The site on this GIY-YIG nuclease family protein asks a binder to handle several kinds of chemistry at once. Its strands offer backbone groups that need well-aligned hydrogen-bond partners, while its tyrosines and aliphatic side chains lie among lysines and glutamates. A binder has to cover the nonpolar surface without taking polar groups out of water and leaving them unpaired.

The target sequence is: MDYGISVQEKGEAVHYSIRWSPLELAERWSINAKVPAVAGVYEIYWMDDHNHLRMLSVGQTHYGGLRSEIRRLTDPELITDTKTKKTLEEQEIWFRYCPSHSPEIMADVVWYFKKTYFPENPGVEHSGRYRKIYMNESAPDKLIWVP

The starting design, a helical minibinder of 94 residues, is: SKRDVYKELAKSMVENMDFSEEIRSLDFDEMSEEELRKALRKMRAEIEAKKGKPGTEDRVRVLINNSSPEGQILLLRIFGEDEAADELEDFLNN

Predicted complex (target, then binder):
Amino acid sequence: MDYGISVQEKGEAVHYSIRWSPLELAERWSINAKVPAVAGVYEIYWMDDHNHLRMLSVGQTHYGGLRSEIRRLTDPELITDTKTKKTLEEQEIWFRYCPSHSPEIMADVVWYFKKTYFPENPGVEHSGRYRKIYMNESAPDKLIWVP
Amino acid sequence: SKRDVYKELAKSMVENMDFSEEIRSLDFDEMSEEELRKALRKMRAEIEAKKGKPGTEDRVRVLINNSSPEGQILLLRIFGEDEAADELEDFLNN
């Protein structure tokens, strides 16, 4: 597996190339079998009534690890927010991840995605190391480009 | 090459979005770089005609994010974001 984040730093700017894992249906056995117990960035999606994937969350995990965090975030019994719990119970849930051992890289990447998908509620800070952050993603799936 | 980037981008866009029969009938493999550039601008115009439909802007943003850095430069120029394209190009070439 060659999922991860490649970094190209030049002066006060950085470029991150994200190589995502395949999109997977959130089932306990699949998470346990396929997701490594390492630090990284994750995306959780739900499928709406029109077969469009909608981002439920994007985040990072360092000490807990991807396996534990994705399992927790997709288990409605572990979620206290009523709206999120209902979504997890009623909709088809998908996830993908990208390993990274750097809290600073993960912070920059999550910040960039939050601005892309949740621009009204950015809510997070980047690492502060760069004046400009560039990013591109690659993945085996075209999940975000669902007609 | 720019032609190869344009070609793969156009194919990806046709696979993932609804376009007119004029666009869907194009043989991208046989087209020059300039023909591909013009086709991409027409595809952009068809996307703009859908402006205001839910998710259109998000789909364009996702398309750009999921392109190679070279493809991003070309897309930004096609969508009229020349300052952003110049900045990224300068970063990559410095």

Every structure and binding outcome here is a computational prediction, and none comes from an experiment.

In the starting model, Arg61 and Val62 of binder helix 4 rest against target Thr116 and Tyr117. Binder Asn65 and Gln72 hydrogen-bond to the backbone of target Glu137 and Met135, respectively, and Leu88 and Phe91 of helix 6 meet target Tyr134. Each variant is compared with the parent sequence, meaning the best design up to that point.

## Variant 1: Val60Ile and Ser67Thr

Made together, Val60Ile and Ser67Thr rank lower than the starting design. Binder Val60, in helix 4, has no persistent target contact, and Ser67, in the following loop, only grazes target Asn136 and Glu137. Each change adds a little bulk, but the variant cannot be placed reliably on the target, and neither change can be singled out.

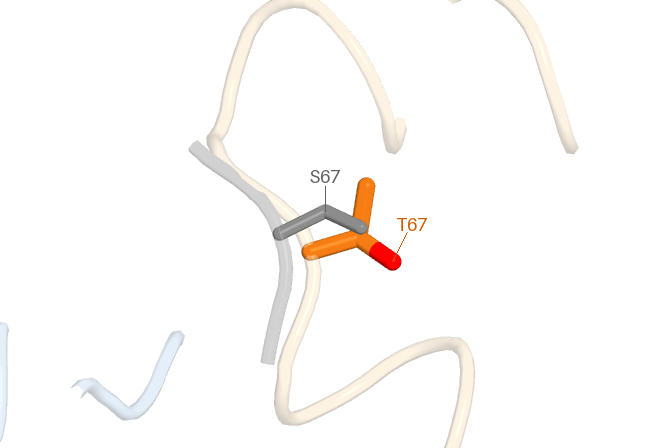
Ser67Thr has no target residue near enough to draw; in the close-ups, old side chains are gray, new ones orange and target residues blue. The close-ups each come from a single predicted structure, whose polar contacts are dashed; the description keeps to bonds found in a majority of the models.

## Variant 2: Asn66Lys

Asn66Lys is expected to reduce affinity. This loop asparagine brushes target Glu137, so a lysine might seem a natural salt-bridge partner, yet no dependable binding geometry emerges. A nearby opposite charge does not guarantee a useful pair.

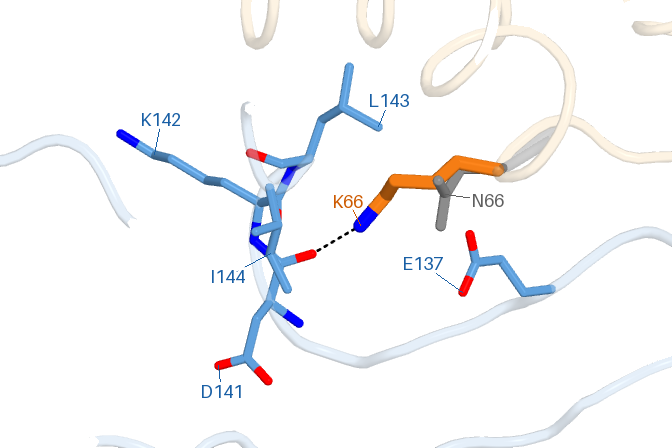
Asn66Lys is shown with target Glu137, Asp141, Lys142, Leu143 and Ile144.

## Variant 3: Met17Phe

With Met17Phe, predicted affinity is essentially unchanged, and methionine stays. Neither side chain engages the target steadily from this loop, which fits the indifference to swapping one hydrophobic group for another.

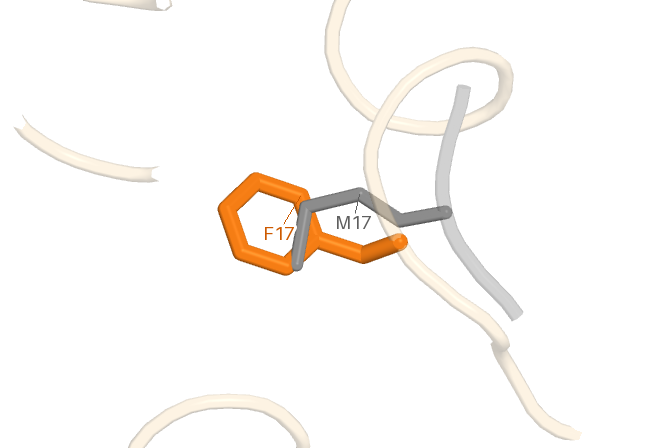
Met17Phe is shown with the old binder laid onto the new pose and no target residue within drawing range.

## Variant 4: Phe91Arg

Phe91Arg ranks far lower. In helix 6, the phenylalanine lies against target Gln8, Lys10, Ala13, Val14, His15 and Tyr134, whereas the arginine variant has no well-defined placement. A flexible, charged side chain probably cannot replace a broad nonpolar ring here, particularly beside a lysine.

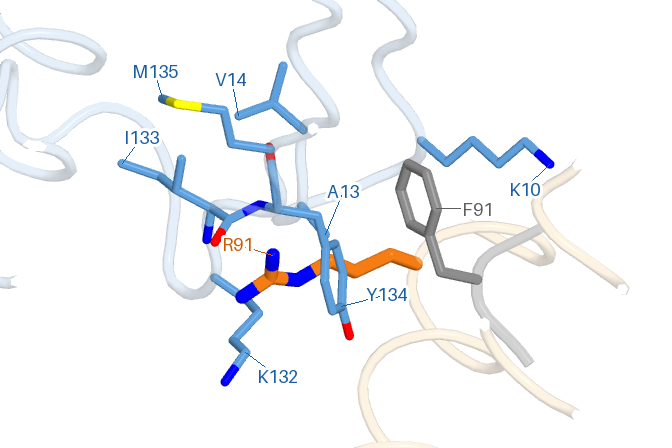
Phe91Arg is laid onto the earlier pose, among target residues including Lys10, Ala13, Val14 and Tyr134.

## Variant 5: Arg61Gln

Arg61Gln is expected to enhance affinity, and this variant becomes the parent sequence. Glutamine keeps arginine's contact with target Thr116, but the binder shifts. Along helix 4, Glu57 now meets target Tyr117, Asp58 forms a backbone-to-backbone hydrogen bond with target Thr116, and Asn65 settles against target Glu137. The shorter, neutral side chain may let the whole helix seat better.

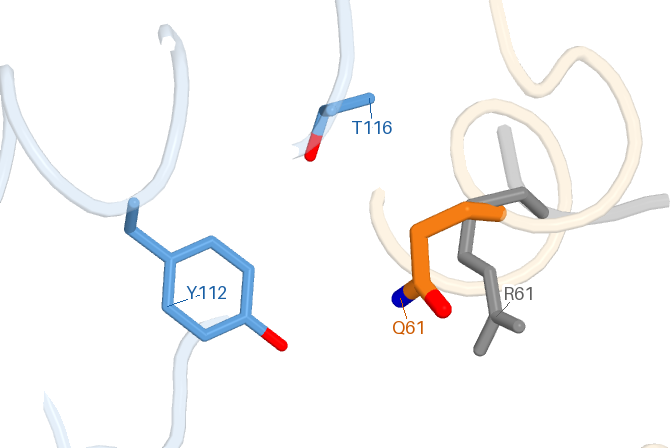
Arg61Gln is shown beside target Tyr112 and Thr116.

## Variant 6: Arg59Gln and Ile64Ala

Predicted affinity is much lower when Arg59Gln and Ile64Ala are combined in helix 4. Binder Arg59 lies against target Trp145, close to the like charge of target Arg54, while Ile64 makes no lasting target contact. The variant gives no trustworthy complex, so this comparison cannot apportion the loss.

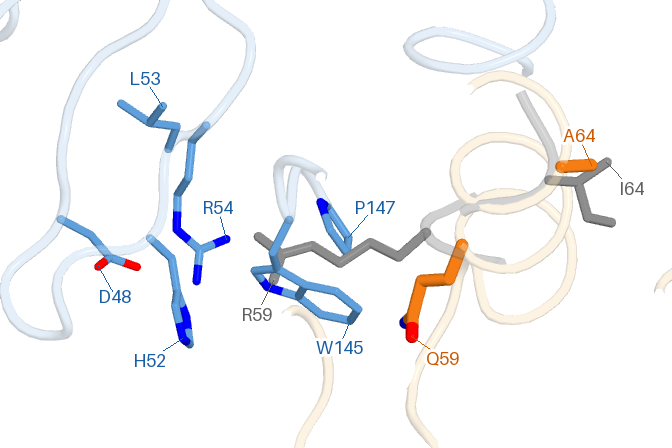
Arg59Gln and Ile64Ala are shown with target residues including His52, Arg54, Trp145 and Pro147.

## Variant 7: Ile64Ala

Ile64Ala alone also ranks far lower, with the binder's placement unresolved. It is enough to account for the previous loss, leaving the effect of Arg59Gln unknown. Target contacts do not explain the result; the isoleucine may instead support the binder's own packing in this sequence.

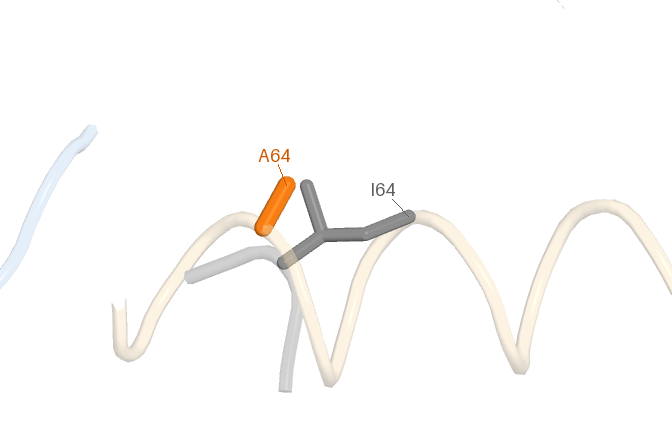
Ile64Ala is shown with no target residue close enough to include.

## Variant 8: Arg59Leu

Arg59Leu ranks higher and is carried forward. Leucine makes no steady target contact in this model, but the change removes a positive charge from beside target Arg54, so relief of repulsion is a plausible cause. Target Trp145 loses its contacts with binder residues 59 and 62 and meets Glu8 and Ser12 of helix 1, with Ser12 hydrogen-bonding to its backbone. Binder Phe91 also loses touch with target Gln8.

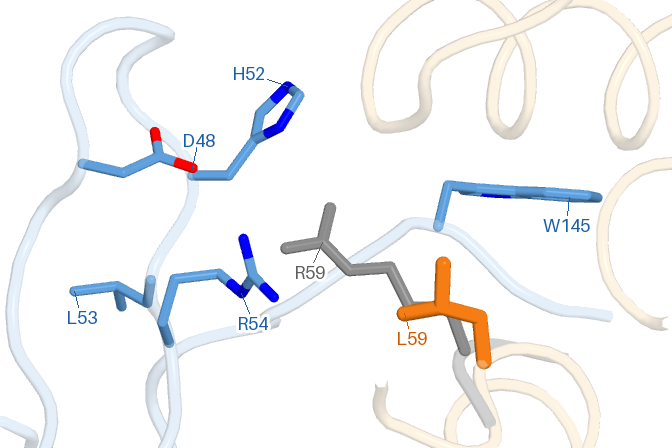
Arg59Leu is shown with target Asp48, His52, Leu53, Arg54 and Trp145.

## Variant 9: Ile64Ala

On the parent sequence that now carries Leu59, Ile64Ala is again expected to reduce affinity sharply. Ile64 still has no stable partner on the target, and the alanine variant again lacks a reliable pose. Removing the charge at binder position 59 has not made this truncation tolerable.

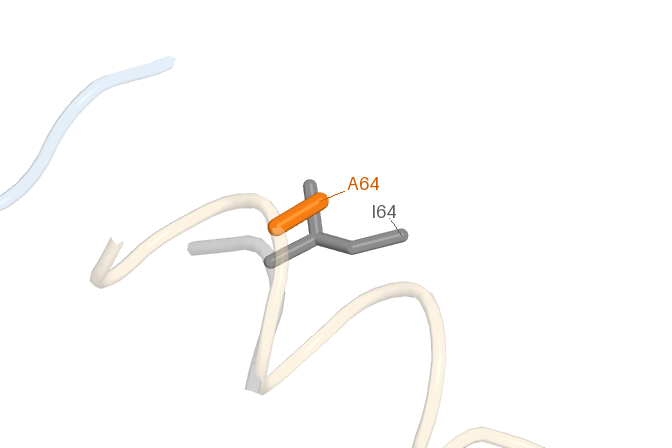
Ile64Ala is shown in the Leu59 background, with no target residue near enough to draw.

## Variant 10: Leu92Met

Leu92Met ranks about level with the parent sequence and is not kept. Leu92, in helix 6, makes a backbone hydrogen bond to target Lys10, which methionine only skims. That bond seems to contribute little, or its loss is offset.

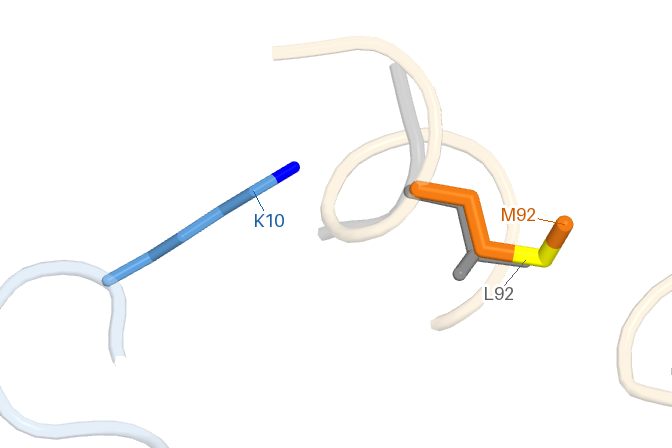
Leu92Met is shown next to target Lys10.

## Variant 11: Gly55Leu and Ile64Ala

Gly55Leu together with Ile64Ala gives higher predicted affinity, and both enter the parent sequence. The loop glycine has only a glancing contact with target Glu120, and the leucine an equally light one with target Val146; Ala64 stays off the target. The binder shifts, however. Its Glu8 and Ser12 leave target Trp145, Ser12 and Met17 come against target Ile144, and Asn16 meets target Leu143.

Since Ile64Ala alone ranks far lower on the same parent sequence, Gly55Leu makes the difference in the alanine background. Replacing a flexible glycine may favor an arrangement that accommodates Ala64. Gly55Leu is not tested alone, so the alanine could be either helpful or merely tolerated.

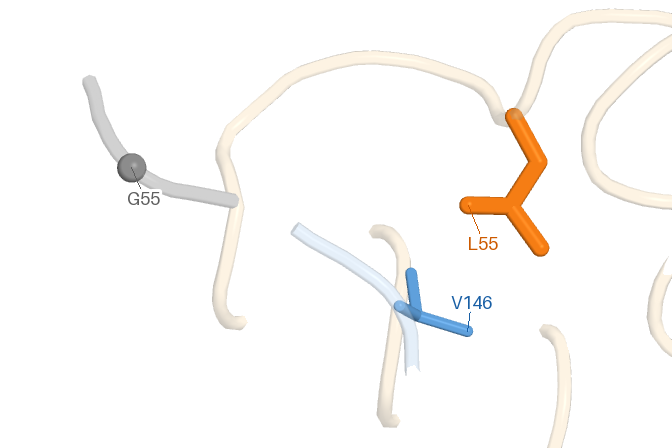
Gly55Leu is shown near target Val146, with the old binder laid onto the new pose.

## Variant 12: Gln72Glu

A large drop in predicted affinity follows Gln72Glu. From helix 5, the glutamine hydrogen-bonds to the backbone of target Met135; with glutamate, no convincing complex is found. The two are nearly the same shape, but a carboxylate cannot donate a hydrogen bond, so the change probably leaves a charge facing a backbone carbonyl.

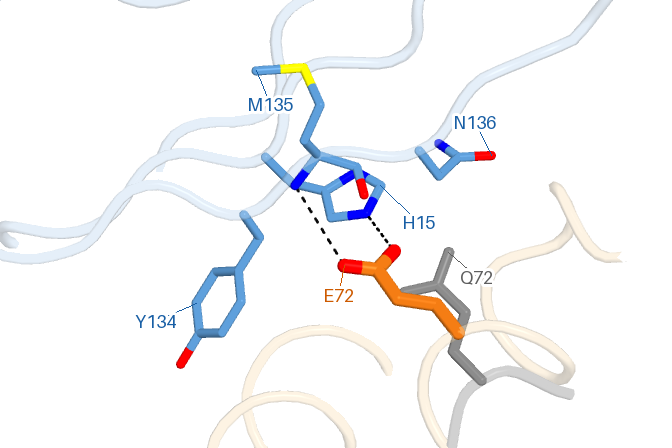
Gln72Glu is shown with target His15, Tyr134, Met135 and Asn136.

## Variant 13: Leu9Phe

The Leu9Phe variant ranks lower. In helix 1, leucine scarcely reaches target Ile144, whereas phenylalanine lies against it. Binder Val62 and Leu63 gain contacts with target Tyr112 and Val146, respectively, but Leu59 parts from target Tyr117. The larger ring may disturb the seating of helix 4 at a cost that the new contacts do not repay.

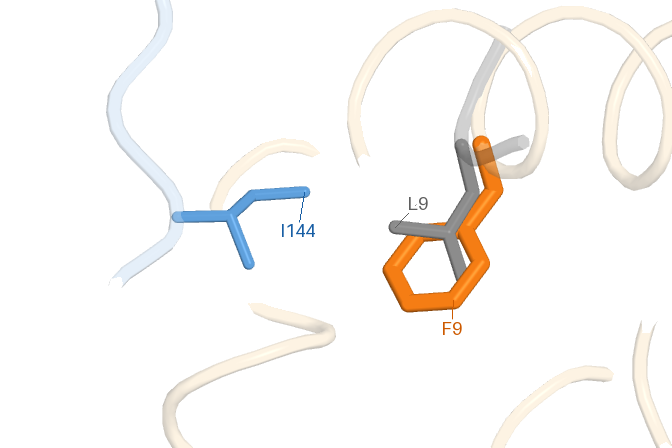
Leu9Phe is shown beside target Ile144.

## Variant 14: Met17Glu

Met17Glu is expected to reduce affinity greatly. Methionine now covers target Ile144, and glutamate trades that contact for a salt bridge with target Arg54. Binder Asp18 gains a hydrogen bond to target His52 and Lys51 reaches target Pro147, but Asn16 leaves target Leu143. Nonpolar coverage appears to be worth more here than the ion pair. The neutral result for Met17Phe is compatible with this, since it kept the position hydrophobic and came before the contact formed.

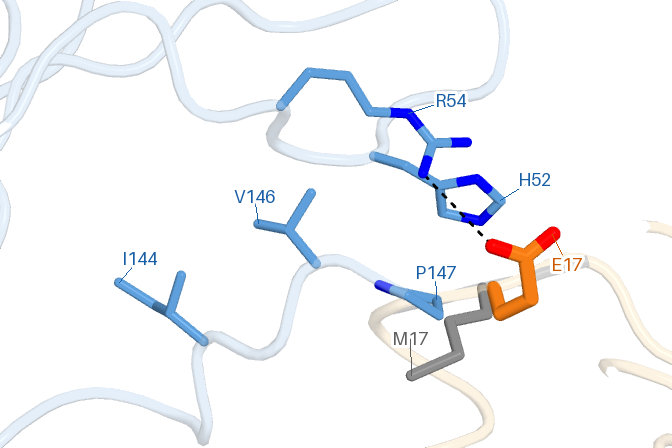
Met17Glu is shown with target His52, Arg54, Ile144, Val146 and Pro147.

## Variant 15: Leu88Ala

Predicted affinity is far lower with Leu88Ala. The leucine, in helix 6, sits against target Tyr134, and without it the binder's position becomes uncertain. Alanine's methyl group is presumably too short to cover the ring.

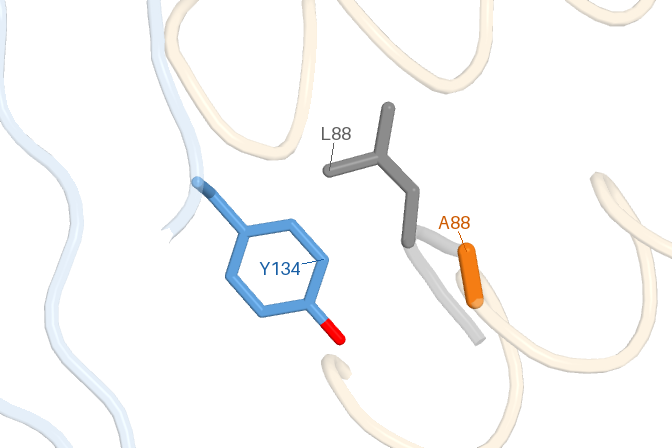
Leu88Ala is laid onto the earlier pose beside target Tyr134.

## Variant 16: Glu87Lys

Glu87Lys ranks much lower than the parent sequence. This helix 6 glutamate forms a salt bridge with target Lys132 and a backbone hydrogen bond with target Tyr134, while the lysine variant finds no secure placement. Reversing the charge likely turns attraction into repulsion.

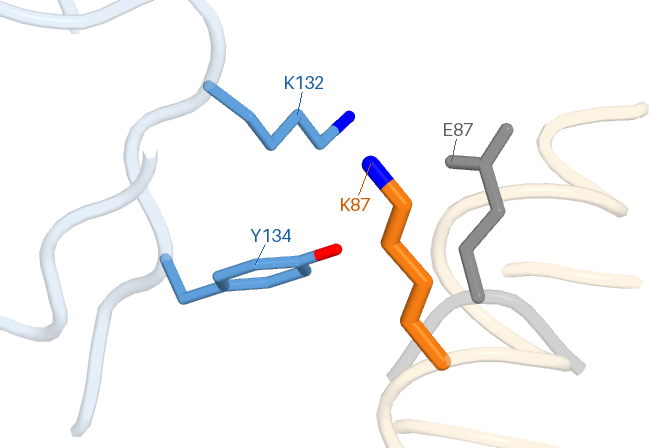
Glu87Lys is shown with target Lys132 and Tyr134.

## The final design and what the target favors

The best design is variant 11, which carries Gly55Leu, Arg59Leu, Arg61Gln and Ile64Ala. It ranks far higher than the start, and its interface is predicted with confidence.

Its sequence is: SKRDVYKELAKSMVENMDFSEEIRSLDFDEMSEEELRKALRKMRAEIEAKKGKPLTEDLVQVLANNSSPEGQILLLRIFGEDEAADELEDFLNN

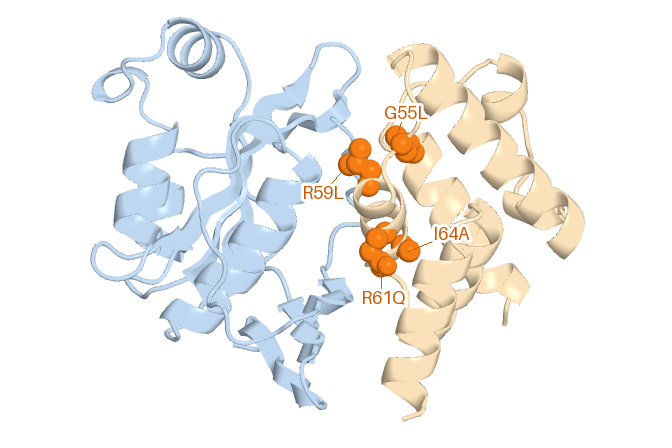
The final complex is shown with the target pale blue, the binder pale orange and the side chains that differ from the start as orange spheres.

Against the target's strands, the predictions favor large nonpolar side chains flanked by specific polar partners. Binder Phe91 and Leu88 cover target Tyr134 and its surroundings, an acid at position 87 pairs with target Lys132, and a neutral amide at 72 bonds to the backbone of target Met135. Binder Asn65 adds hydrogen bonds to target Tyr112 and Glu137, although no variant tests it.

Against target Thr116 and Tyr117, the final model places binder Leu59 and Val62, with Asp58 pairing with target Lys115. In this binder helix, leucine at 59 and glutamine at 61 are preferred to arginine. At the target's C-terminal loop, the predictions favor hydrophobic Met17 over Ile144, with binder Ser12 and Asn16 alongside.

They disfavor charge at binder positions 17, 72 and 91, a positive charge at 66 or 87, a small side chain at 88 and an aromatic ring at 9. Alanine at 64 is favored only in company with Leu55, so even a residue that stays off the target has to be judged within its own sequence.